A binder at this site on a DNA-binding protein from Geobacteraceae had to accommodate two kinds of chemistry side by side. The surface, mostly helical with a short loop, placed exposed hydrophobic side chains next to a dense cluster of carboxylates, with arginines at the margins. Covering the nonpolar part risked stripping water from nearby charges, a cost that had to be repaid with suitable polar partners. The binder was a nanobody, numbered here sequentially along its chain rather than by an antibody convention. All structures and effects on binding came from prediction and should be read as plausible estimates, since none was measured.

Target sequence: MKPETVEWVDKADADLDTAKREVAIVESPNYDAVCFHSQQCAEKYLKAVMVEDGLRVPRIHDLEALLNLLTSQHPELQKVIHLARILSAMAVEVRYPGMTADEDDAEESVRAAVAIREVVRVVFGC

Starting nanobody: DVQLQESGGGLVQAGGSLRLSCAASGSSGIILRRGWWRQAPGKEREFVARIGYDGSIKLADSVKGRFTISIDSAENTLALQMNRLKPEDTAVYYCFARGLGRYWGQGTQVTVSS

Predicted starting complex, target first:
């Protein structure tokens, strides 16, 4: 991997580590933050693919939009588009008052981020 | 939008069994998980069981060993098999789906008599 690609991956893994720590908190976990950091992990991994491919990284936060730019060159990414849609929607939804993630939302967000990461790691030949 | 319709509720004696079904219609969209909640008179709605898109299952402690949640993929219906029913299981049972939004059925009454 290129040095810049490694930087994106390290930032993505830090987001996932934050989400995993927060979801494991016993007293008053912030499930909205778990959903946010899970989405950030996935976003940064997809942007890492763009950097490794020599592509310009767009100012896009929608995971499906990012995937649509990548699936022609990396067809294995097609299988996680549905997870990317849900993960993006949950991260946007929890930004507003009155919209609160529950424990299942948070746990599923972490699993979705892990699933997307594992497919991207296959793209990197890991 | 997804519309959910429960069926299979009714009156049953303690120790008996019921099978609830939930049919989904409308825009199928992306469904992350499906499940069952219940509400007894004067109480808050409480979790019963859910199944995720990956088949992972969670059951409330009060129903473990007695209730089984499943999906019939041929009919795209969610089921709840309820065995060894107790009077405390008496409630309105609601089908629930989580996708881009949260969708609830209208509920089906389950009454367990002693």
């Amino acid at each position: 991997m290129k040095p810049e690609t490694v930087e994106w991956v390290d930032k993505a893994d830090a987001d996932l580590d934050t989400a995993k720590r927060e979801v494991a908190i016993v007293e008053s976990p912030n499930y909205d933050a778990v959903c946010f950091h899970s989405q950030q992990c996935a976003e940064k991994y997809l942007k890492a693919v763009m950097v490794e491919d020599g592509l310009r990284v767009p100012r896009i936060h929608d995971l499906e939009a990012l995937l649509n730019l990548l699936t022609s060159q990396h067809p294995e990414l097609q299988k996680v588009i549905h997870l990317a849609r849900i993960l993006s929607a949950m991260a946007v939804e929890v930004r507003y008052p009155g919209m609160t993630a529950d424990e299942d939302d948070a746990e599923e967000s972490v699993r979705a981020a892990v699933a997307i990461r594992e497919v991207v790691r296959v793209v990197f030949g890991c | 939008d997804v519309q959910l319709q429960e069926s299979g509720g009714g009156l049953v004696q303690a120790g008996g069994s019921l099978r609830l079904s939930c049919a989904a219609s409308g825009s199928s969209g992306i469904i992350l998980r499906r499940g069952w909640w219940r509400q007894a008179p004067g109480k808050e709605r409480e979790f019963v069981a859910r199944i995720g898109y990956d088949g992972s299952i969670k059951l409330a402690d009060s129903v473990k060993g007695r209730f089984t949640i499943s999906i019939d993929s041929a009919e795209n219906t969610l089921a709840l098999q309820m065995n060894r029913l107790k009077p405390e299981d008496t409630a309105v049972y609601y089908c629930f789906a989580r996708g881009l939004g949260r969708y609830w059925g209208q509920g089906t009454q389950v009454t367990v008599s002693s």

In the starting model, the nanobody's Ile30 and Leu32 in CDR1, Tyr53 in CDR2 and Leu100 in CDR3 lay against the target helix that carries Leu83, Arg85, Ile86, Ala89 and Met90. Its Arg33, Arg50, Arg98 and Arg102 faced the target's acidic residues, and its Asp54 paired with target Arg111. Each variant was made from, and compared with, the best design so far, here called the working design. Mutations always refer to the nanobody.

The first variant combined Arg33→Ile in CDR1 with Arg98→Leu in CDR3, and predicted affinity fell sharply. Arg33 had formed salt bridges with target Asp102, Asp104, Asp105 and Glu108, while Arg98 had bridged to Glu93 and Asp105. With aliphatic side chains at both positions, no reliable binding arrangement emerged. The acidic cluster had presumably lost needed partners, although the loss could not be divided between the mutations.

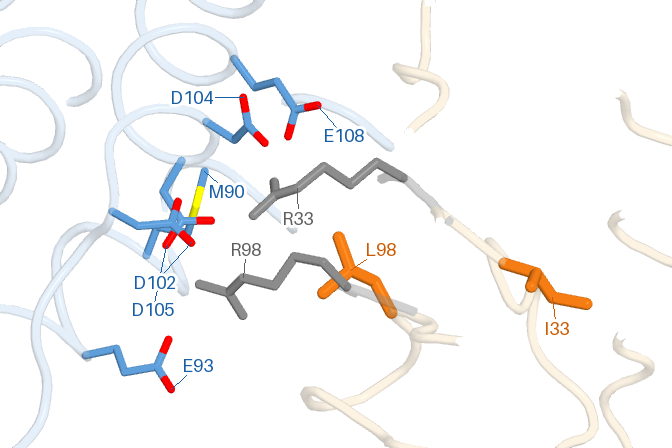
Arg33→Ile and Arg98→Leu overlaid on the earlier pose near target Glu93, Asp102, Asp104, Asp105 and Glu108, with old side chains in gray, new ones in orange and target residues in blue. These views use one predicted model apiece and draw its polar contacts as dashes; the description keeps to bonds found in a majority of the models.

Ile30→Val, in CDR1, left predicted affinity essentially unchanged. Isoleucine had rested against target Arg85, and valine touched both Arg85 and Ile86, while the nanobody's Tyr53 gained a hydrogen bond to the backbone of target Ala112. Either branched side chain seemed adequate here, and the working design kept isoleucine.

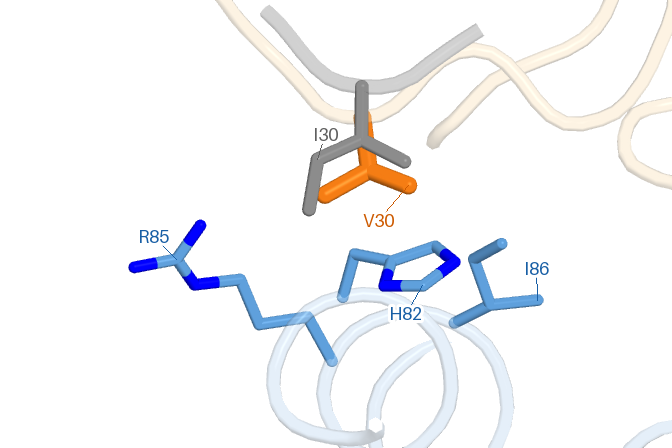
Ile30→Val beside target His82, Arg85 and Ile86.

The pairing of Arg33→Lys with Lys58→Arg, in CDR2, was computed to be unfavorable. Net charge was preserved, yet the complex could no longer be modelled with confidence. Lys58 had only grazed target Asp104, whereas Arg33 had been embedded among the carboxylates. Lysine's ammonium group may be a poor substitute for a broad guanidinium that donates hydrogen bonds in several directions, but the change at position 58 could also have contributed.

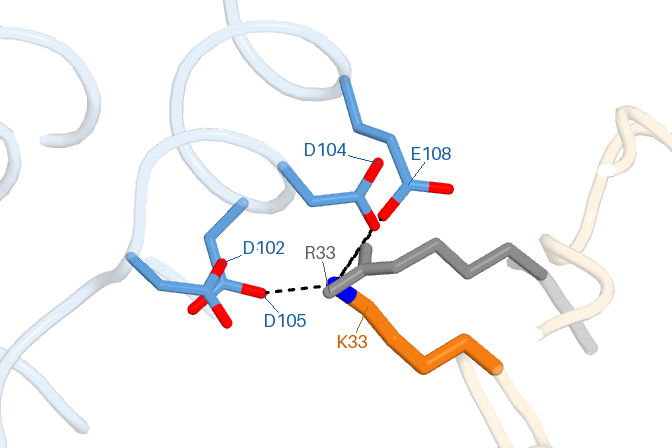
Arg33→Lys facing target Asp102, Asp104, Asp105 and Glu108.

For Arg33→Pro alone, the predicted effect was strongly negative. Proline offered neither the charge nor the reach to replace arginine's salt bridges, and the nanobody's placement became uncertain. Because proline also restricts the backbone, this variant could not separate lost contacts from a distorted CDR1.

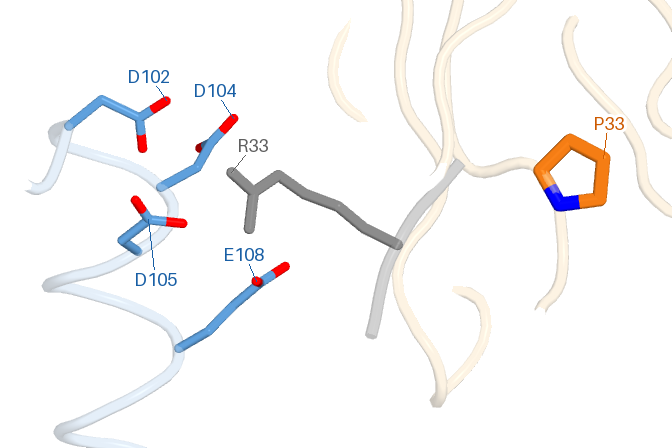
Arg33→Pro overlaid on the earlier pose, with target Asp102, Asp104, Asp105 and Glu108.

Leu100→Glu, in CDR3, was computed to be roughly neutral and was not retained. Leucine had lain against target Ala89; glutamate leaned on Arg85 instead, without forming a salt bridge, and the nanobody's Arg33 lost its packing against target Glu108. That a carboxylate could replace a hydrocarbon so readily suggested that the Ala89 contact was worth little.

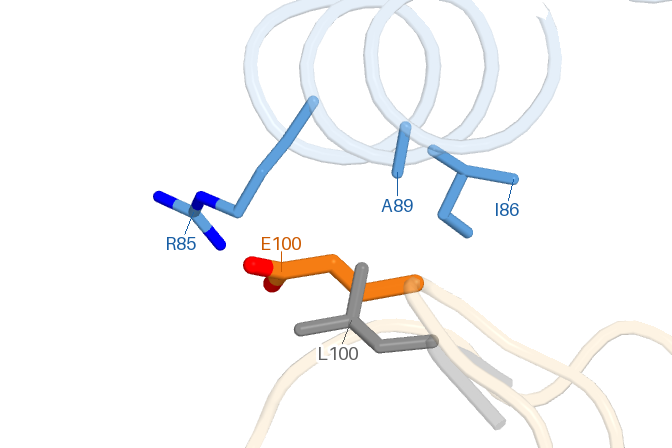
Leu100→Glu near target Arg85, Ile86 and Ala89.

With Arg33→Asn, predicted affinity fell steeply. No dependable pose remained in place of the arginine's network. Asparagine can donate hydrogen bonds, but it is short and uncharged, so polarity alone was apparently insufficient for this group of target carboxylates.

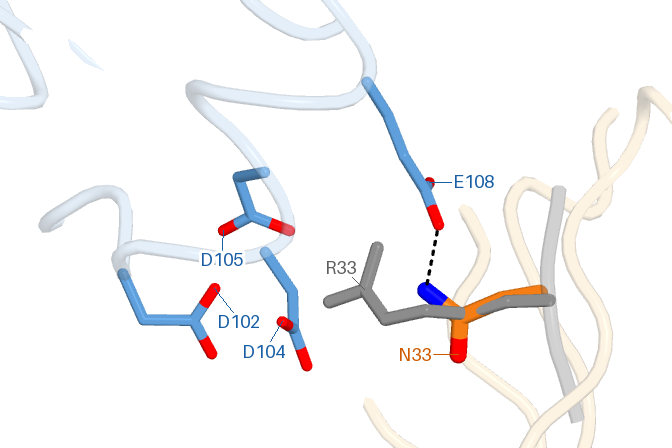
Arg33→Asn opposite target Asp102, Asp104, Asp105 and Glu108.

Arg33→His was computed to be highly unfavorable. Histidine has a planar, nitrogen-bearing group, as arginine does, but it reaches less far and is mostly uncharged at neutral pH. It probably could not span the target's acids from Asp102 to Glu108, and the model gave no trustworthy complex.

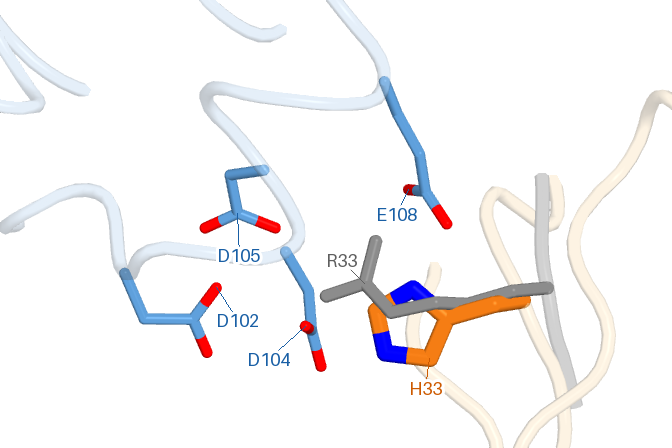
Arg33→His alongside target Asp102, Asp104, Asp105 and Glu108.

The predicted effect of Tyr53→Leu, in CDR2, was negligible. The aromatic ring had covered target Leu83, whereas leucine made no persistent contact. Elsewhere, the nanobody's Leu100 took up a contact with target Arg85 as Ile30 gave one up. The Leu83 contact thus appeared dispensable in this background, though nothing was gained by removing it, and tyrosine stayed.

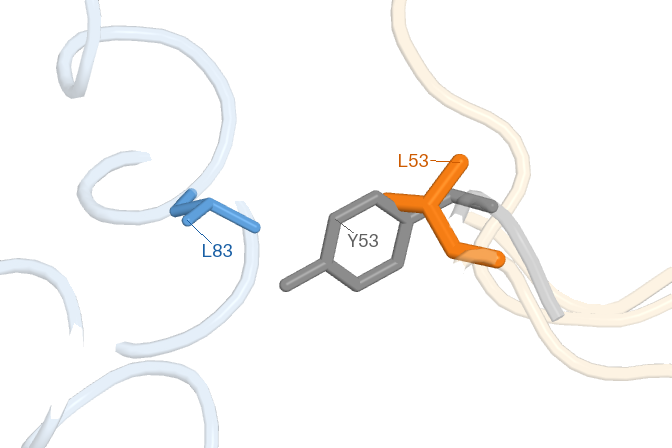
Tyr53→Leu next to target Leu83.

When Asp54→Glu and Lys58→His were introduced together in CDR2, predicted affinity fell. Asp54 had formed a salt bridge with target Arg111, and Lys58 had sat at the fringe of Asp104; the variant could not be positioned reliably. The longer acid may have fitted Arg111 less well, or the loss of a positive charge near the acidic surface may have mattered. Neither change was tested alone.

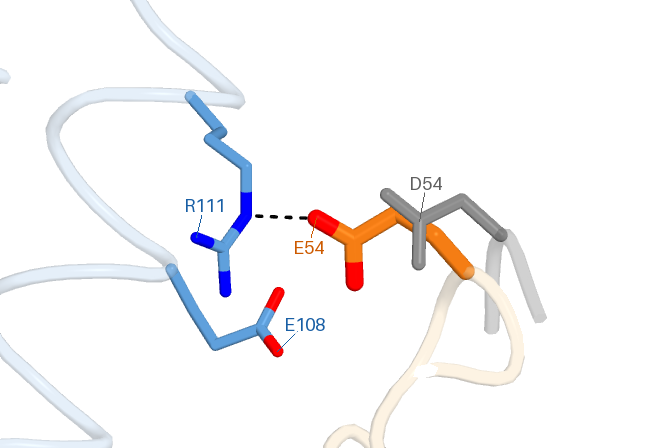
Asp54→Glu near target Glu108 and Arg111.

Arg102→Gln, in CDR3, made no appreciable difference to predicted affinity. Arginine had supplied a salt bridge to target Asp105 and a hydrogen bond to the backbone of Thr100. Glutamine maintained neither, although the nanobody's Leu100 gained a contact with target Glu93. Since Arg33 and Arg98 also served Asp105, this arginine may have been partly redundant. The working design remained the starting sequence.

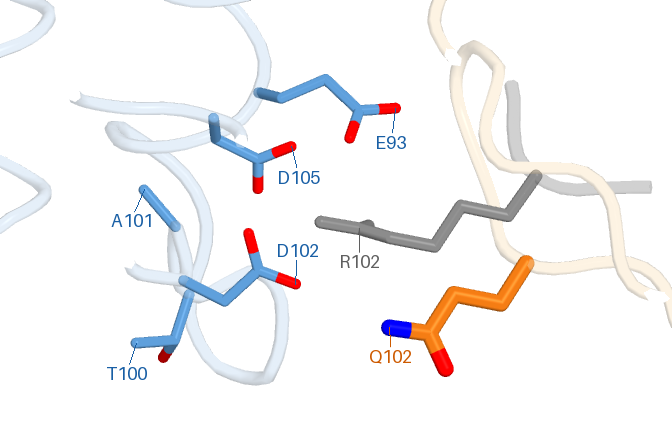
Arg102→Gln with target Glu93, Thr100, Ala101, Asp102 and Asp105.

Arg98→Asp had a large negative predicted effect. It put a carboxylate where arginine had paired with target Glu93 and Asp105, and no convincing pose was found. Attraction had probably given way to repulsion, although simply losing the arginine might have been enough.

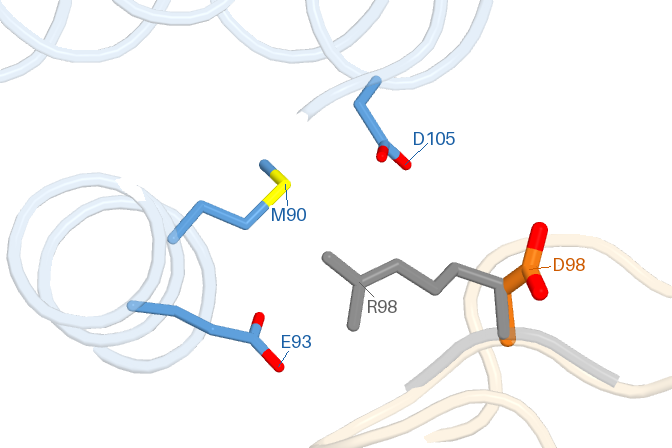
Arg98→Asp overlaid on the earlier pose beside target Met90, Glu93 and Asp105.

Predicted affinity fell markedly with Arg98→His. Histidine introduced no negative charge, yet the binding arrangement was again undefined. Repulsion was therefore not needed to explain a loss at this position, and the likelier requirement was a long cationic side chain able to reach the target's carboxylates.

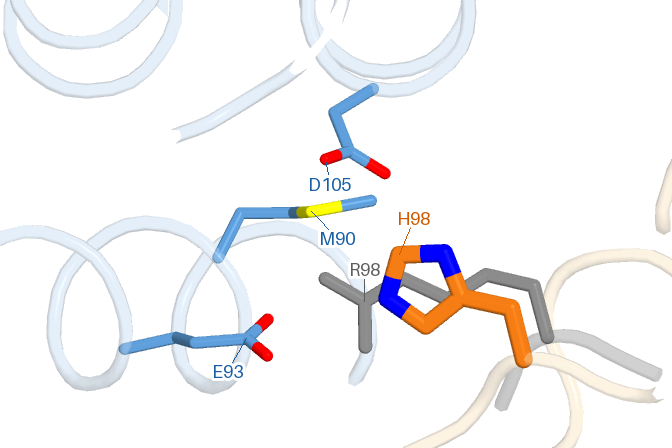
Arg98→His near target Met90, Glu93 and Asp105.

Arg33→Leu was computed to be unfavorable. Leucine might have imitated arginine's packing against target Asp104 and Glu108, but it could not form the salt bridges, and the pose was unresolved. The predicted loss was smaller than with proline, asparagine or histidine, a difference that could not be explained without a reliable structure.

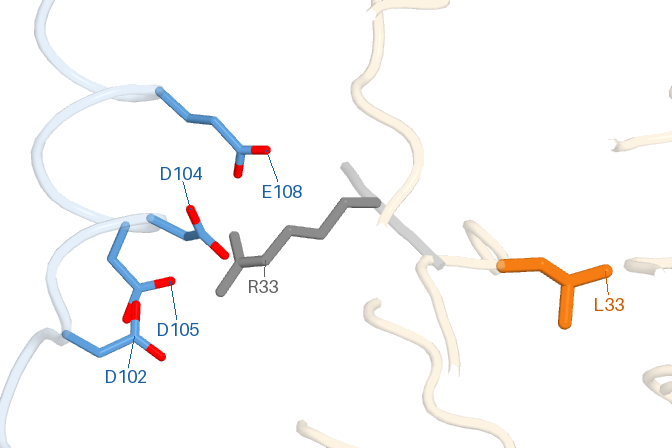
Arg33→Leu overlaid on the earlier pose, facing target Asp102, Asp104, Asp105 and Glu108.

With Leu100→Arg, predicted affinity rose, and the variant became the working design. Leucine's packing on target Ala89 was exchanged for glancing contacts with Glu93 and Met99, and the nanobody's Tyr53 formed a hydrogen bond to the backbone of target Ala112. These contacts did not readily explain the gain: the arginine made no salt bridge, and the same hydrogen bond had appeared with Ile30→Val to no benefit.

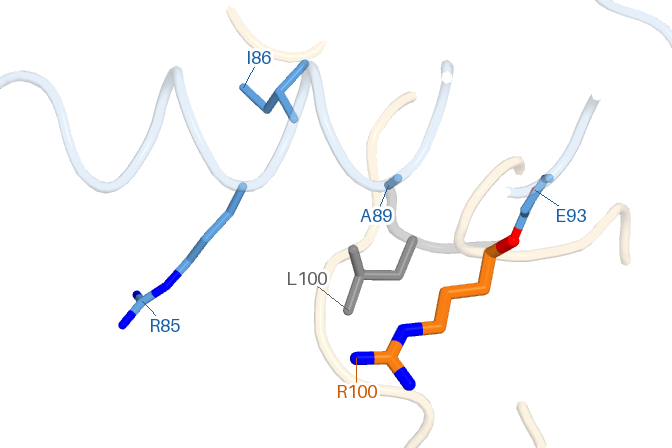
Leu100→Arg near target Arg85, Ile86, Ala89 and Glu93.

Gly52→Ser and Ser56→Leu were then made together in CDR2, and the predicted effect was strongly positive. Glycine had scarcely reached target Glu108, whereas serine packed against it and formed a hydrogen bond with it. Leucine, like the serine before it, only brushed target Arg111, and the nanobody's Ile30 lost a contact with target Ile86. A small hydroxyl is a good partner for a nearby carboxylate, which made Ser52 a plausible contributor, but the gain could be assigned only to the pair. Both mutations entered the working design.

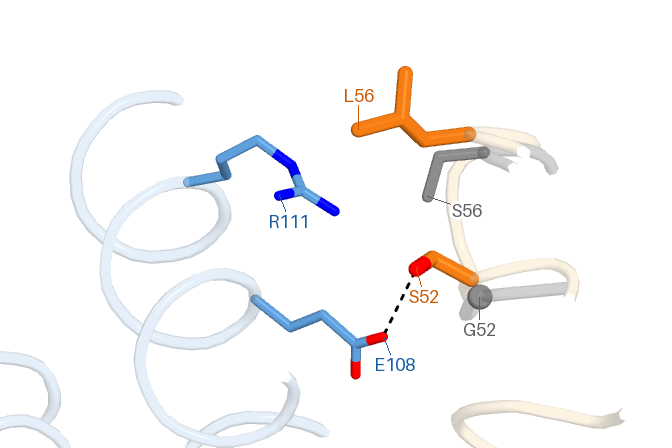
Gly52→Ser and Ser56→Leu with target Glu108 and Arg111.

Leu32→Val, in CDR1, was computed to be favorable and was also carried forward. Valine kept leucine's contacts with target Ile86 and Met90 and added one with Glu108. Around it, the nanobody's Ile30 packed against target Ile86, Arg33 against Glu108 and Arg98 against Met90. The shorter side chain may have let the neighbouring residues settle closer to the target while still covering its hydrophobic patch.

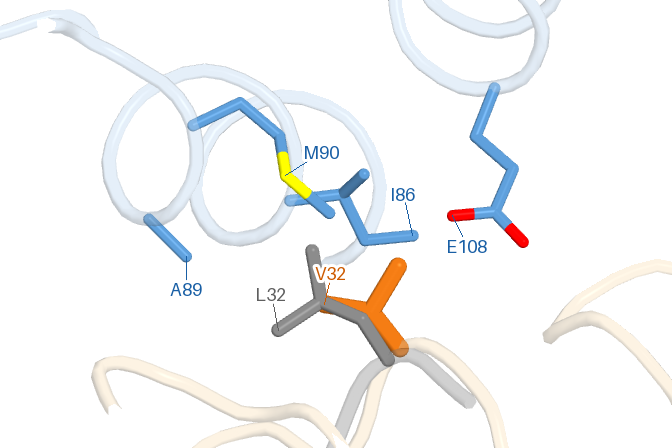
Leu32→Val among target Ile86, Ala89, Met90 and Glu108.

In this background, Arg98→Met caused predicted affinity to fall heavily. The arginine now lay along target Met90 and formed a salt bridge with Asp105. Methionine is long and flexible and might have preserved the nonpolar contact, but the complex lost its well-defined pose. Together with the aspartate and histidine variants, this pointed to the charged end of arginine as the feature that mattered.

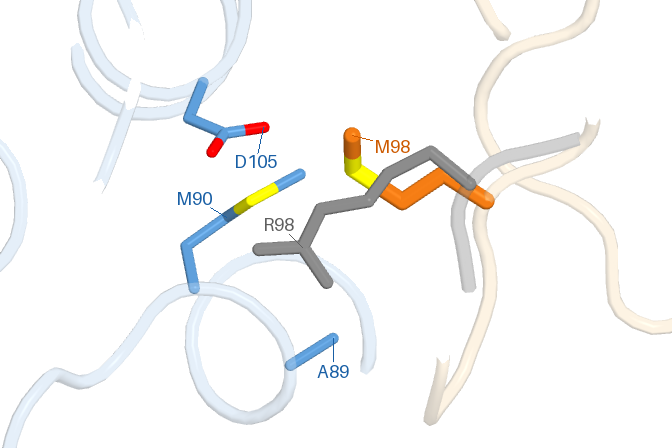
Arg98→Met overlaid on the earlier pose, with target Ala89, Met90 and Asp105.

Arg100→Ile had a neutral predicted effect, and arginine was kept. Both side chains merely skimmed target Ala89 and Met99. Positive charge was apparently not required here, at least in this background, which cautioned against a simple electrostatic account of the earlier gain from Leu100→Arg.

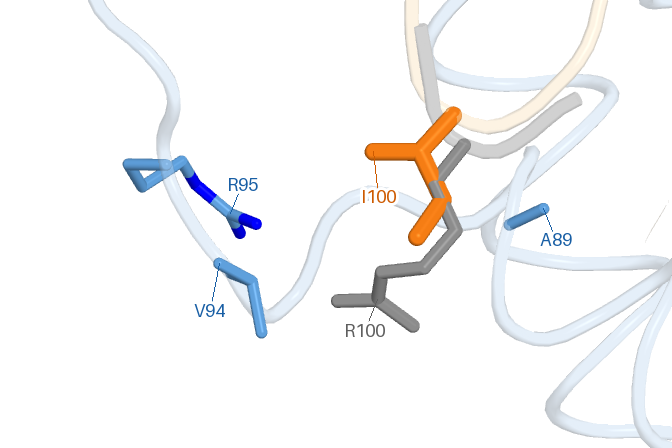
Arg100→Ile near target Ala89, Val94 and Arg95.

The combination of Arg33→Ile with Asp54→Pro was computed to be severely unfavorable, and the nanobody shifted on the target. Ile33 left the acidic cluster and only grazed target His82, while Pro54 had no lasting contact in place of the salt bridge to Arg111. The nanobody's Ile30 moved from target Arg85 and Ile86 to Asp62, Ser88 and Ala89, and Val32 lost Met90. The charged pairs had probably helped hold the hydrophobic contacts in register, although the separate roles of the mutations remained unknown.

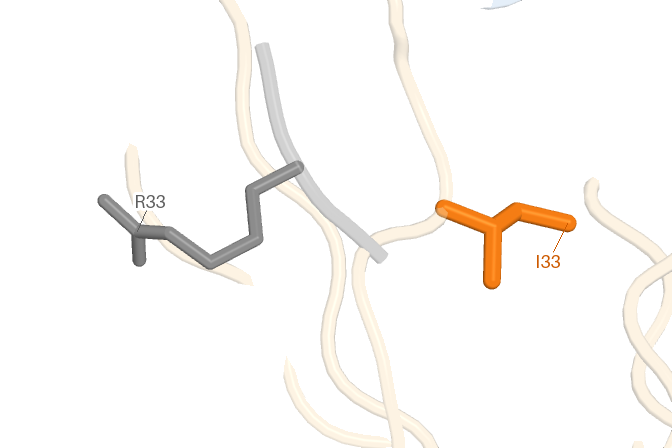
Arg33→Ile with the earlier nanobody overlaid on the new pose, where no target residue lies close enough to be drawn.

The best design overall was the one established by Leu32→Val, which also carried Gly52→Ser, Ser56→Leu and Leu100→Arg. Its predicted affinity was far above that of the starting nanobody, and its interface was modelled with confidence. In that model, CDR2 was extensively engaged: Tyr53 lay against target Leu83, Ile86 and Glu108 and hydrogen-bonded to the backbone of Glu108 and Ala112, Leu56 rested on Arg111, and Lys58 formed salt bridges with Asp104 and Glu107.

Final nanobody: DVQLQESGGGLVQAGGSLRLSCAASGSSGIIVRRGWWRQAPGKEREFVARISYDGLIKLADSVKGRFTISIDSAENTLALQMNRLKPEDTAVYYCFARGRGRYWGQGTQVTVSS

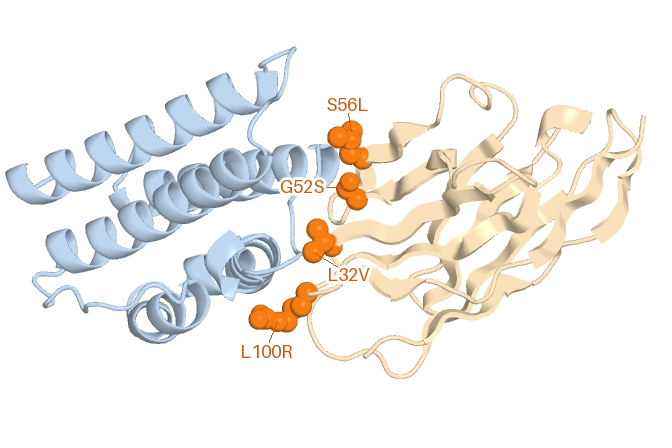
The final complex, with the target in pale blue, the nanobody in pale orange and the side chains that differ from the start as orange spheres.

The predictions favored, above all, a binder with long cationic side chains directed into the target's acidic cluster: Arg33 toward Asp102, Asp104, Asp105 and Glu108, and Arg98 toward Asp105 and across Met90. Beside these, they favored a compact hydrophobic residue, valine at position 32, over target Ile86 and Met90. In CDR2 they preferred the pairing of a small hydrogen-bond donor, Ser52, at target Glu108 with Leu56 near Arg111, and they supported keeping Asp54 and Lys58, although these were only ever changed alongside another residue. Positions 30, 53 and 102 tolerated the substitutions tried, and position 100 accepted varied chemistry, with arginine preferred to the original leucine. The changes to avoid were neutral or hydrophobic replacements for Arg33 and Arg98, an acid at position 98, and any assumption that lysine could stand in for arginine at position 33.